The target is a DUF6922 domain-containing protein from Flavobacteriaceae.

Target sequence: MISLFKILKGNKSIGHNLSDIFPREMFWDMNMDDLSLEKDSDFIIQRVLSRSMHNSEYLGKLEKLYSNSEICAIALQSSEIRGNEDIEFIAERYQLKPEQFKKYISNLSLYA

Starting binder: QISSALLDELVKIARDLAAEIRQEEKENPDELRKRRRQGEEELADELKEKYGLSEEEVNIVLNLAGAAFVNPKISDDELRKIARDFMRRYR

Backbone model:
Amino acid sequence: MISLFKILKGNKSIGHNLSDIFPREMFWDMNMDDLSLEKDSDFIIQRVLSRSMHNSEYLGKLEKLYSNSEICAIALQSSEIRGNEDIEFIAERYQLKPEQFKKYISNLSLYA
Amino acid sequence: QISSALLDELVKIARDLAAEIRQEEKENPDELRKRRRQGEEELADELKEKYGLSEEEVNIVLNLAGAAFVNPKISDDELRKIARDFMRRYR
Repeated sequence: MISLFKILKGNKSIGHNLSDIFPREMFWDMNMDDLSLEKDSDFIIQRVLSRSMHNSEYLGKLEKLYSNSEICAIALQSSEIRGNEDIEFIAERYQLKPEQFKKYISNLSLYA
Repeated sequence: QISSALLDELVKIARDLAAEIRQEEKENPDELRKRRRQGEEELADELKEKYGLSEEEVNIVLNLAGAAFVNPKISDDELRKIARDFMRRYR
């Protein structure tokens, strides 16, 4: 039986770990093998969102691991997601308002 | 619109950062790991303050630093290509 349940519960399926899903460069300051998809979800969601650089493929992979509601909750609480263009890209995908993000700079968008 | 001078500066900053973090890892790996678990907000703020970078430039530098850290043999030309690819993703 191959299912998302196995990935989330075991994180030790044959040949699978975080580095099989996301590039090592994204988690360069950590040993990726020490990160648990279940226990470290807050950290992983924040790092993927902050490092996505408009890459919808990475966001799609994130959505296969975590629910939309969990991703959205973490995104809005995060101080790691910065840059108005990056925030706007994420906000559009999840139907959030950019102004809800902690690091969104509203002054820059007043005359656009 | 990508300035060659800007790309060279971002690459230089990213390499310096990767080297600093690598040295930290050698000296105090458990301490580094604990601090990094808290995220990159403090590091990003330091980069903005020290080098006058925009938020976009900070994001690029952090990605370049990751690439340089993971692959110490990476060339400046390869890092410039990566940086250009990142900037191309913006409108």

Every structure and change in binding described here is computed, not measured.

## Mutant 1: F69L

Would F69L, in binder helix 4, bind better or worse than the starting design?

Result: Worse, by prediction. Both side chains rest against target W28, but the mutant loses a backbone hydrogen bond between binder L62 and target R51. Whether that causes the drop is unclear. F69 stays.

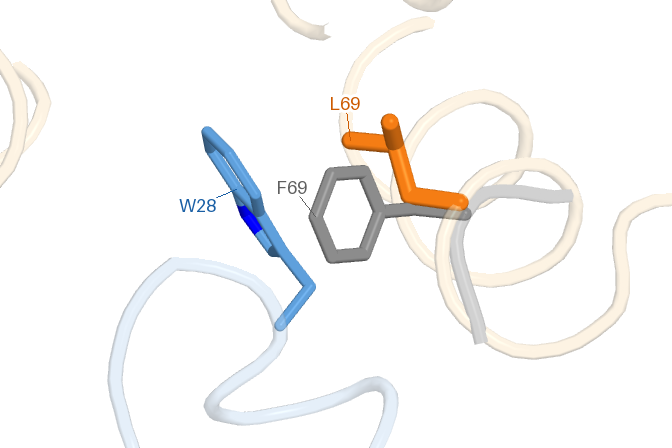
F69L beside target W28, with the old side chain gray, the new one orange and the target's residues blue. Throughout, dashed lines are the polar contacts of just the one model drawn; only those that persist from model to model count as bonds in the text.

## Mutant 2: R89Y

Is R89Y, in helix 5, enhancing, neutral or detrimental for affinity?

Result: Neutral, as modelled. Tyrosine keeps arginine's packing against target H54 without the backbone hydrogen bond to it, suggesting that this bond is dispensable. The swap is not kept.

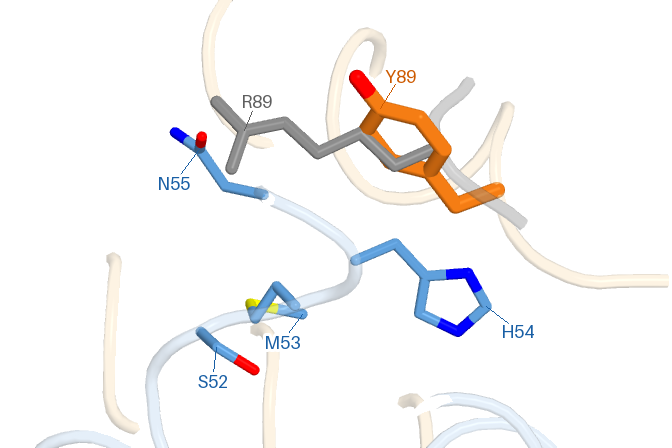
R89Y with target S52, M53, H54 and N55.

## Mutant 3: G39K

Is G39K, in the loop before helix 3, tolerated without loss of affinity?

Result: No, predicted affinity falls sharply. Glycine grazes target E80, whereas lysine grazes target D29. Binder E40 and E41 lose their backbone hydrogen bonds to E80, so glycine may permit a turn that positions them.

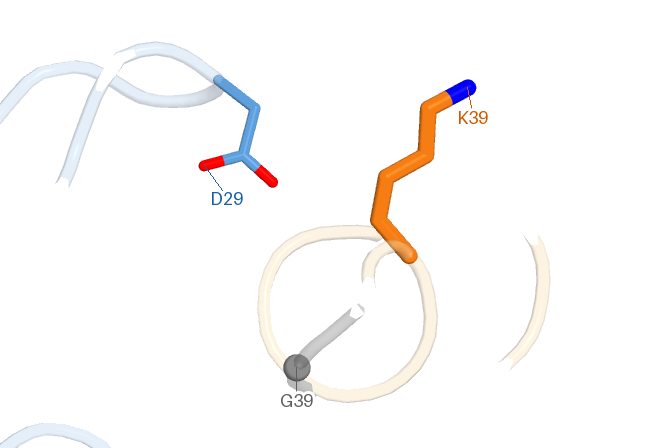
G39K near target D29, with the old binder overlaid on the new pose.

## Mutant 4: G66P

Say we put G66P into helix 4. Gain, loss or no real change in binding?

Result: A large predicted loss. Glycine lightly touches target E25 and W28. Proline presses against W28, while binder A44 and E55 stop packing against target R82. Proline lacks the backbone NH a helix needs and probably distorts this one.

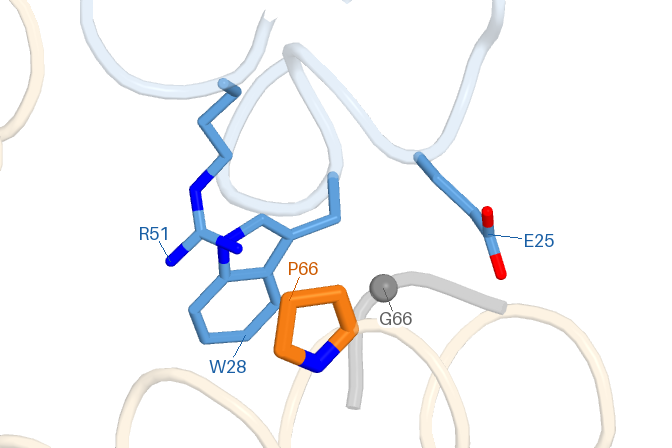
G66P with target E25, W28 and R51.

## Mutant 5: E55R

What does E55R, in helix 4, do to affinity?

Result: It greatly lowers computed affinity. Glutamate lies against target R82 and G83 and forms a salt bridge with R82. Arginine retains only the R82 packing, likely turning attraction into repulsion.

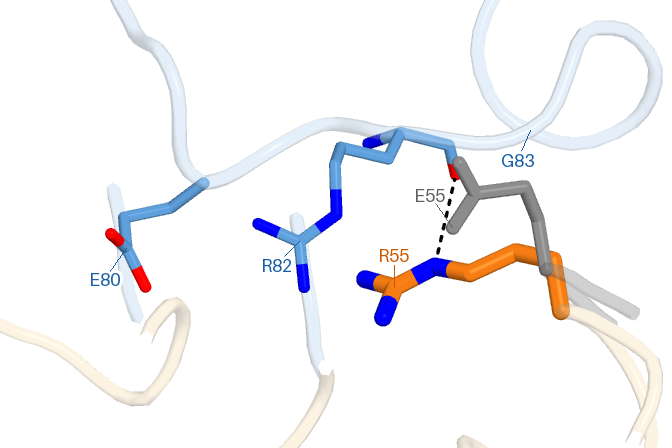
E55R with target E80, R82 and G83.

## Mutant 6: R36K

If the best design so far acquires R36K in helix 2, which way does binding move?

Result: Far downward, the prediction says. Arginine sits against target D29. Lysine instead meets target M30 and L35 and hydrogen bonds to the backbone of D34. The charge is unchanged, so arginine's reach or flat tip may be what matters.

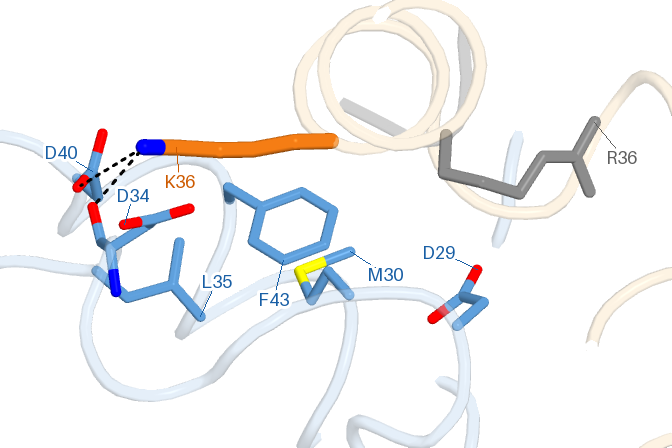
R36K with target D29, M30, D34 and L35.

## Mutant 7: L62D

Would L62D, in helix 4, bind better or worse than the best design so far?

Result: Far worse, by prediction. L62 makes a backbone hydrogen bond with target R51, but the mutant cannot be placed reliably, so its contacts are unknown. Burying a charge where leucine sat may be costly.

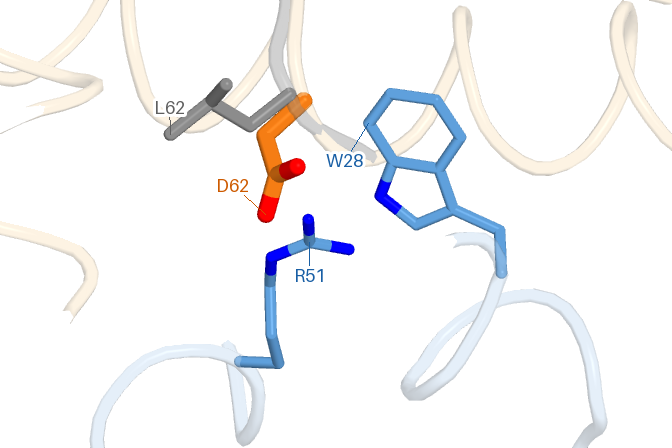
L62D overlaid on the earlier design's pose, with target W28 and R51.

## Mutant 8: F69V

Is F69V, in helix 4, enhancing, neutral or detrimental for affinity?

Result: Neutral in the prediction, and F69 stays. Valine still meets target W28. As with F69L, the bond from binder L62 to target R51 disappears, so the contacts do not explain why valine fares better than leucine.

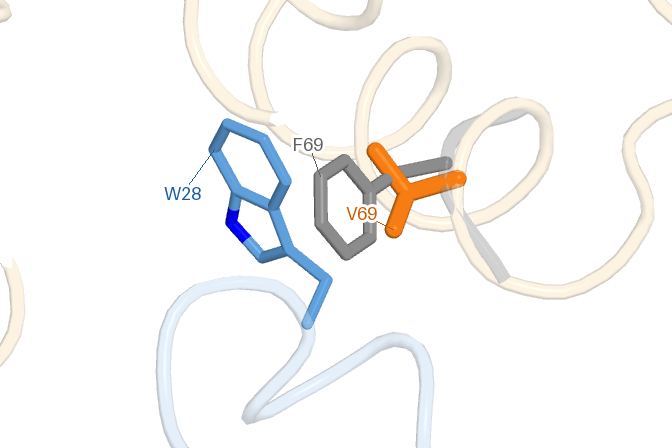
F69V beside target W28.

## Mutant 9: K48L

Is K48L, in helix 3, tolerated without loss of affinity?

Result: Yes, and predicted affinity even improves. Lysine holds a positive charge near target R82, whereas neutral leucine only brushes it. Relief of repulsion is the likely benefit. This mutant becomes the best design so far.

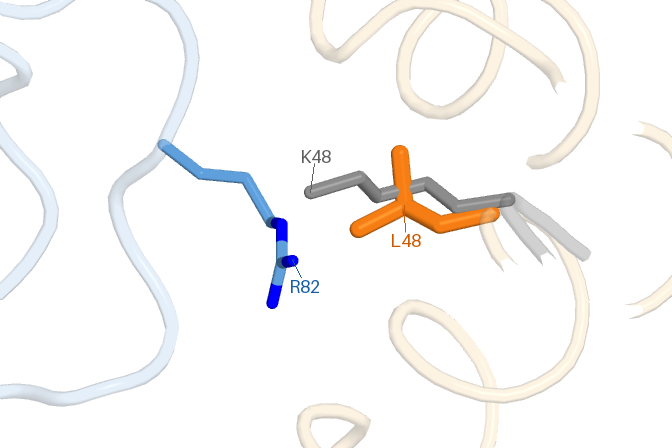
K48L beside target R82.

## Mutant 10: L62F

Say we add L62F to helix 4. Gain, loss or no real change in binding?

Result: A computed gain. Leucine now only skims target W28 and R51, while phenylalanine packs against R51, perhaps because an aromatic face suits arginine's flat, charged group. Binder E56 also gains contacts with target G83 and the E85 backbone. The swap is carried forward with K48L.

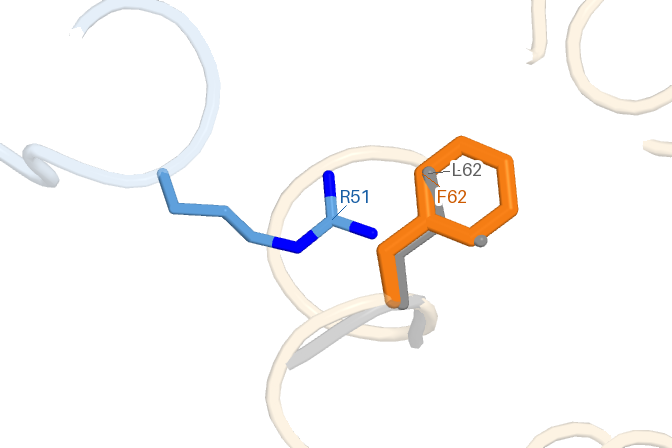
L62F beside target R51.

## Mutant 11: D45W

What does D45W, in helix 3, do to affinity?

Result: It lowers predicted affinity steeply. Aspartate forms a salt bridge with target R82, and tryptophan finds no lasting contact in its place. Nearby binder E41 also loses contacts with target S79, E80 and K103.

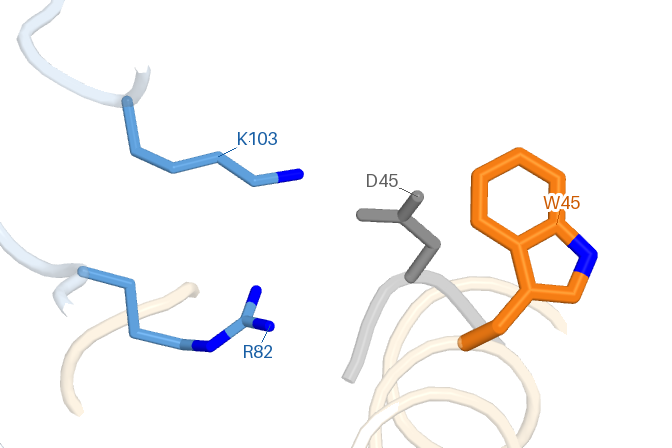
D45W with target R82 and K103.

## Mutant 12: D45Y

If the best design so far acquires D45Y instead, which way does binding move?

Result: Far downward, as modelled. Tyrosine likewise gives up the bridge to target R82 and finds no steady partner. The shared loss points to the charge, though bulk could also hurt in both mutants.

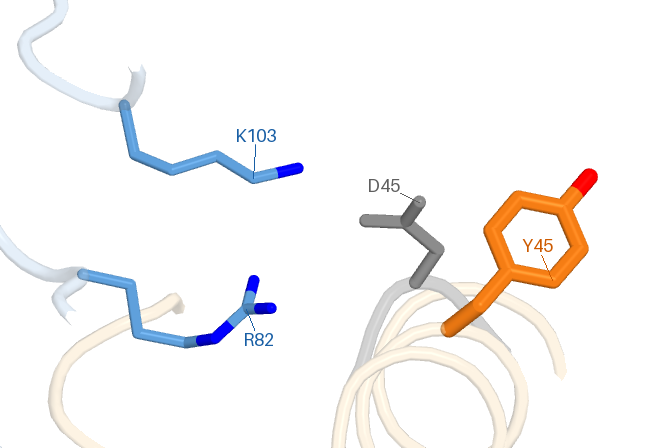
D45Y with target R82 and K103.

## Mutant 13: E40R

Would E40R, in helix 3, bind better or worse than the best design so far?

Result: Worse, by prediction. Glutamate bridges to target R47 and R51, despite lying near acidic D29 and E80. Arginine bridges to D29 but faces positive R47, and binder R36 loses its own bridge to D29. The target's arginines appear to be the more valuable partners.

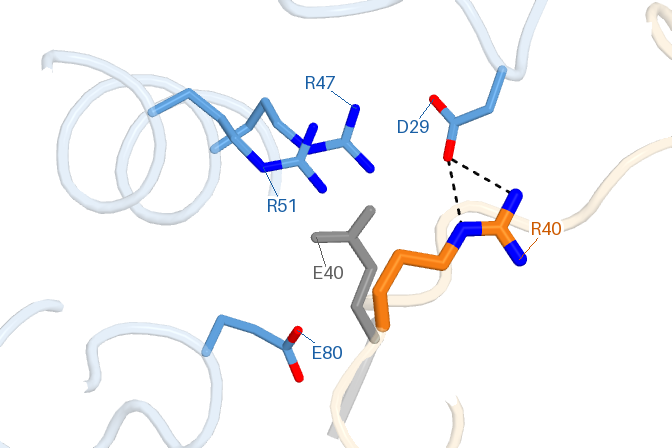
E40R with target D29, R47, R51 and E80.

## Mutant 14: L32F

Is L32F, in helix 2, enhancing, neutral or detrimental for affinity?

Result: Detrimental, as computed. Leucine has no persistent contact with the target, while phenylalanine reaches target D29. An added contact need not help: a greasy ring may deprive that carboxylate of water.

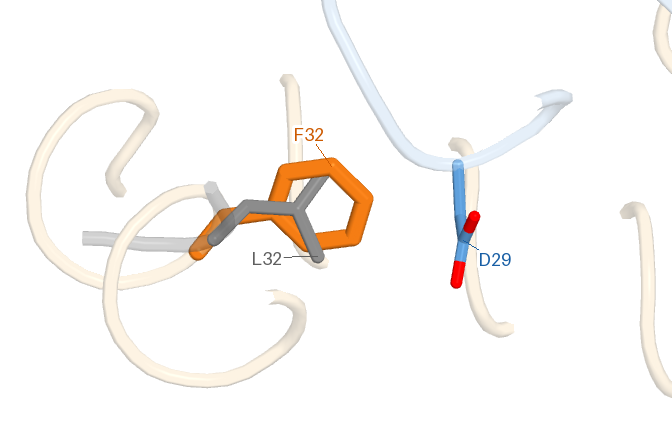
L32F beside target D29.

## Mutant 15: A65W

Is A65W, in helix 4, tolerated without loss of affinity?

Result: No, the predicted loss is large. Both residues lie against target W28, but binder E40 loses its salt bridge to target R47. Despite some new packing elsewhere, the bulky ring probably shifts a fit that suits alanine.

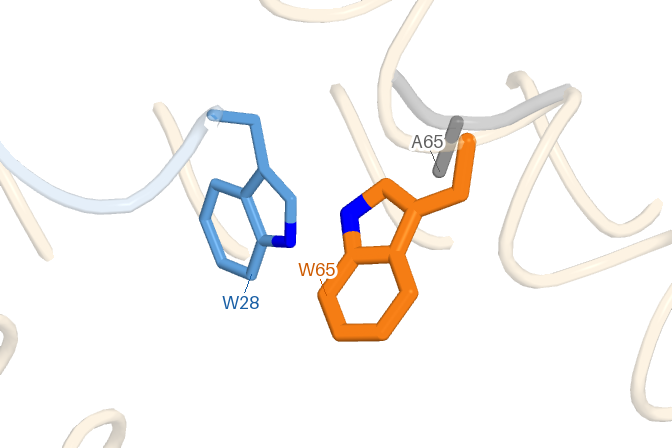
A65W beside target W28.

## Mutant 16: E56S

Say we put E56S into helix 4. Gain, loss or no real change in binding?

Result: No real change is predicted. Serine gives up glutamate's packing against target G83 and its hydrogen bonds to the N84 and E85 backbone. Those contacts seem to add little on balance. E56 stays.

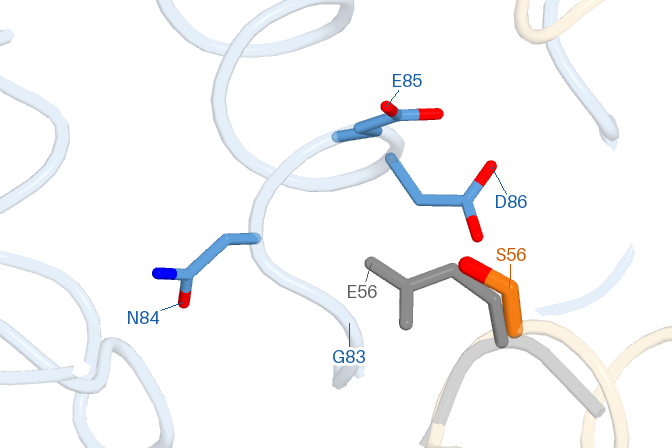
E56S with target G83, N84, E85 and D86.

## Mutant 17: I60V

What does I60V, in helix 4, do to affinity?

Result: It raises predicted affinity. Isoleucine and the smaller valine both make only glancing contact with target M53, so the contacts leave the gain unexplained. The swap joins K48L and L62F in the best design so far.

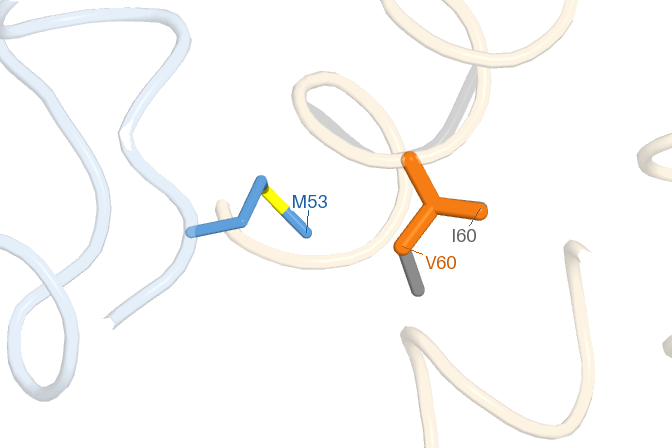
I60V beside target M53.

## Mutant 18: E55D

If the best design so far acquires E55D in helix 4, which way does binding move?

Result: Probably nowhere, as the prediction stays flat. The shorter aspartate preserves the packing against target R82 and G83 and the salt bridge to R82. Together with E55R, this suggests that charge matters more than length. E55 is retained.

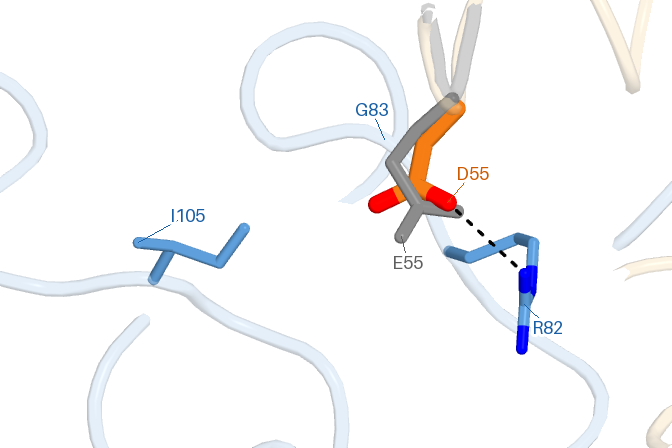
E55D with target R82, G83 and I105.

## Mutant 19: Y90M

Would Y90M, in the binder's C-terminal loop, bind better or worse than the best design so far?

Result: Worse, as modelled. Tyrosine spans target M53, H54, E85 and D86 and hydrogen bonds to D86. Methionine, with neither ring nor hydroxyl, holds only M53 and H54. Binder R89 also loses its hydrogen bond to the M53 backbone.

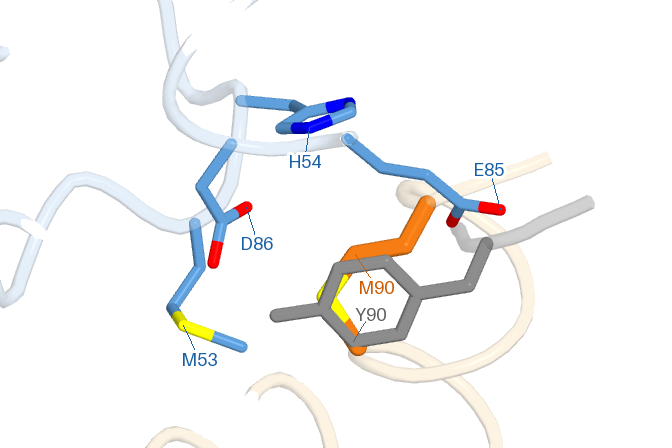
Y90M with target M53, H54, E85 and D86.

## What this target wants

The best design overall carries K48L, I60V and L62F and is predicted to bind far better than the start.

Final binder: QISSALLDELVKIARDLAAEIRQEEKENPDELRKRRRQGEEELADELLEKYGLSEEEVNVVFNLAGAAFVNPKISDDELRKIARDFMRRYR

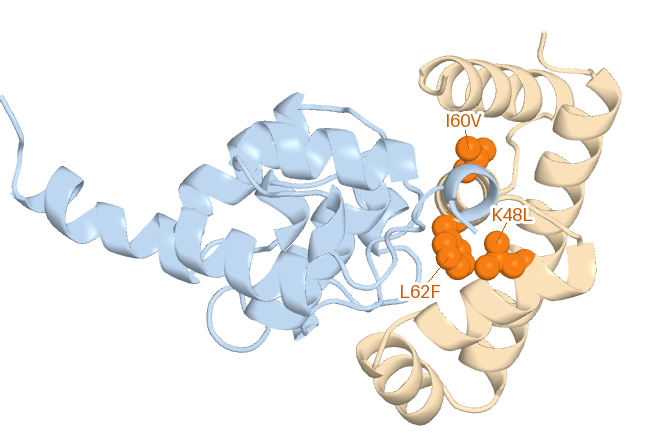
The final complex, with the target pale blue, the binder pale orange and the side chains from K48L, I60V and L62F as orange spheres.

The predictions favor acidic binder residues facing the target's arginines: E40 for R47 and R51, and D45 plus either acid at position 55 for R82. They also favor neutral leucine over lysine at binder position 48, near R82, and arginine over lysine at position 36, beside target D29.

For packing, they favor binder F62 against target R51, Y90 across target M53, H54, E85 and D86, and phenylalanine or valine at binder position 69 against target W28. Valine is preferred at binder position 60 for no evident reason, while positions 56 and 89 each tolerate the swap tried.

In the binder, the predictions argue against reversing the charges at 40 and 55, putting aspartate at 62, placing large rings at 32, 45 or 65, and replacing G39 with lysine or G66 with proline.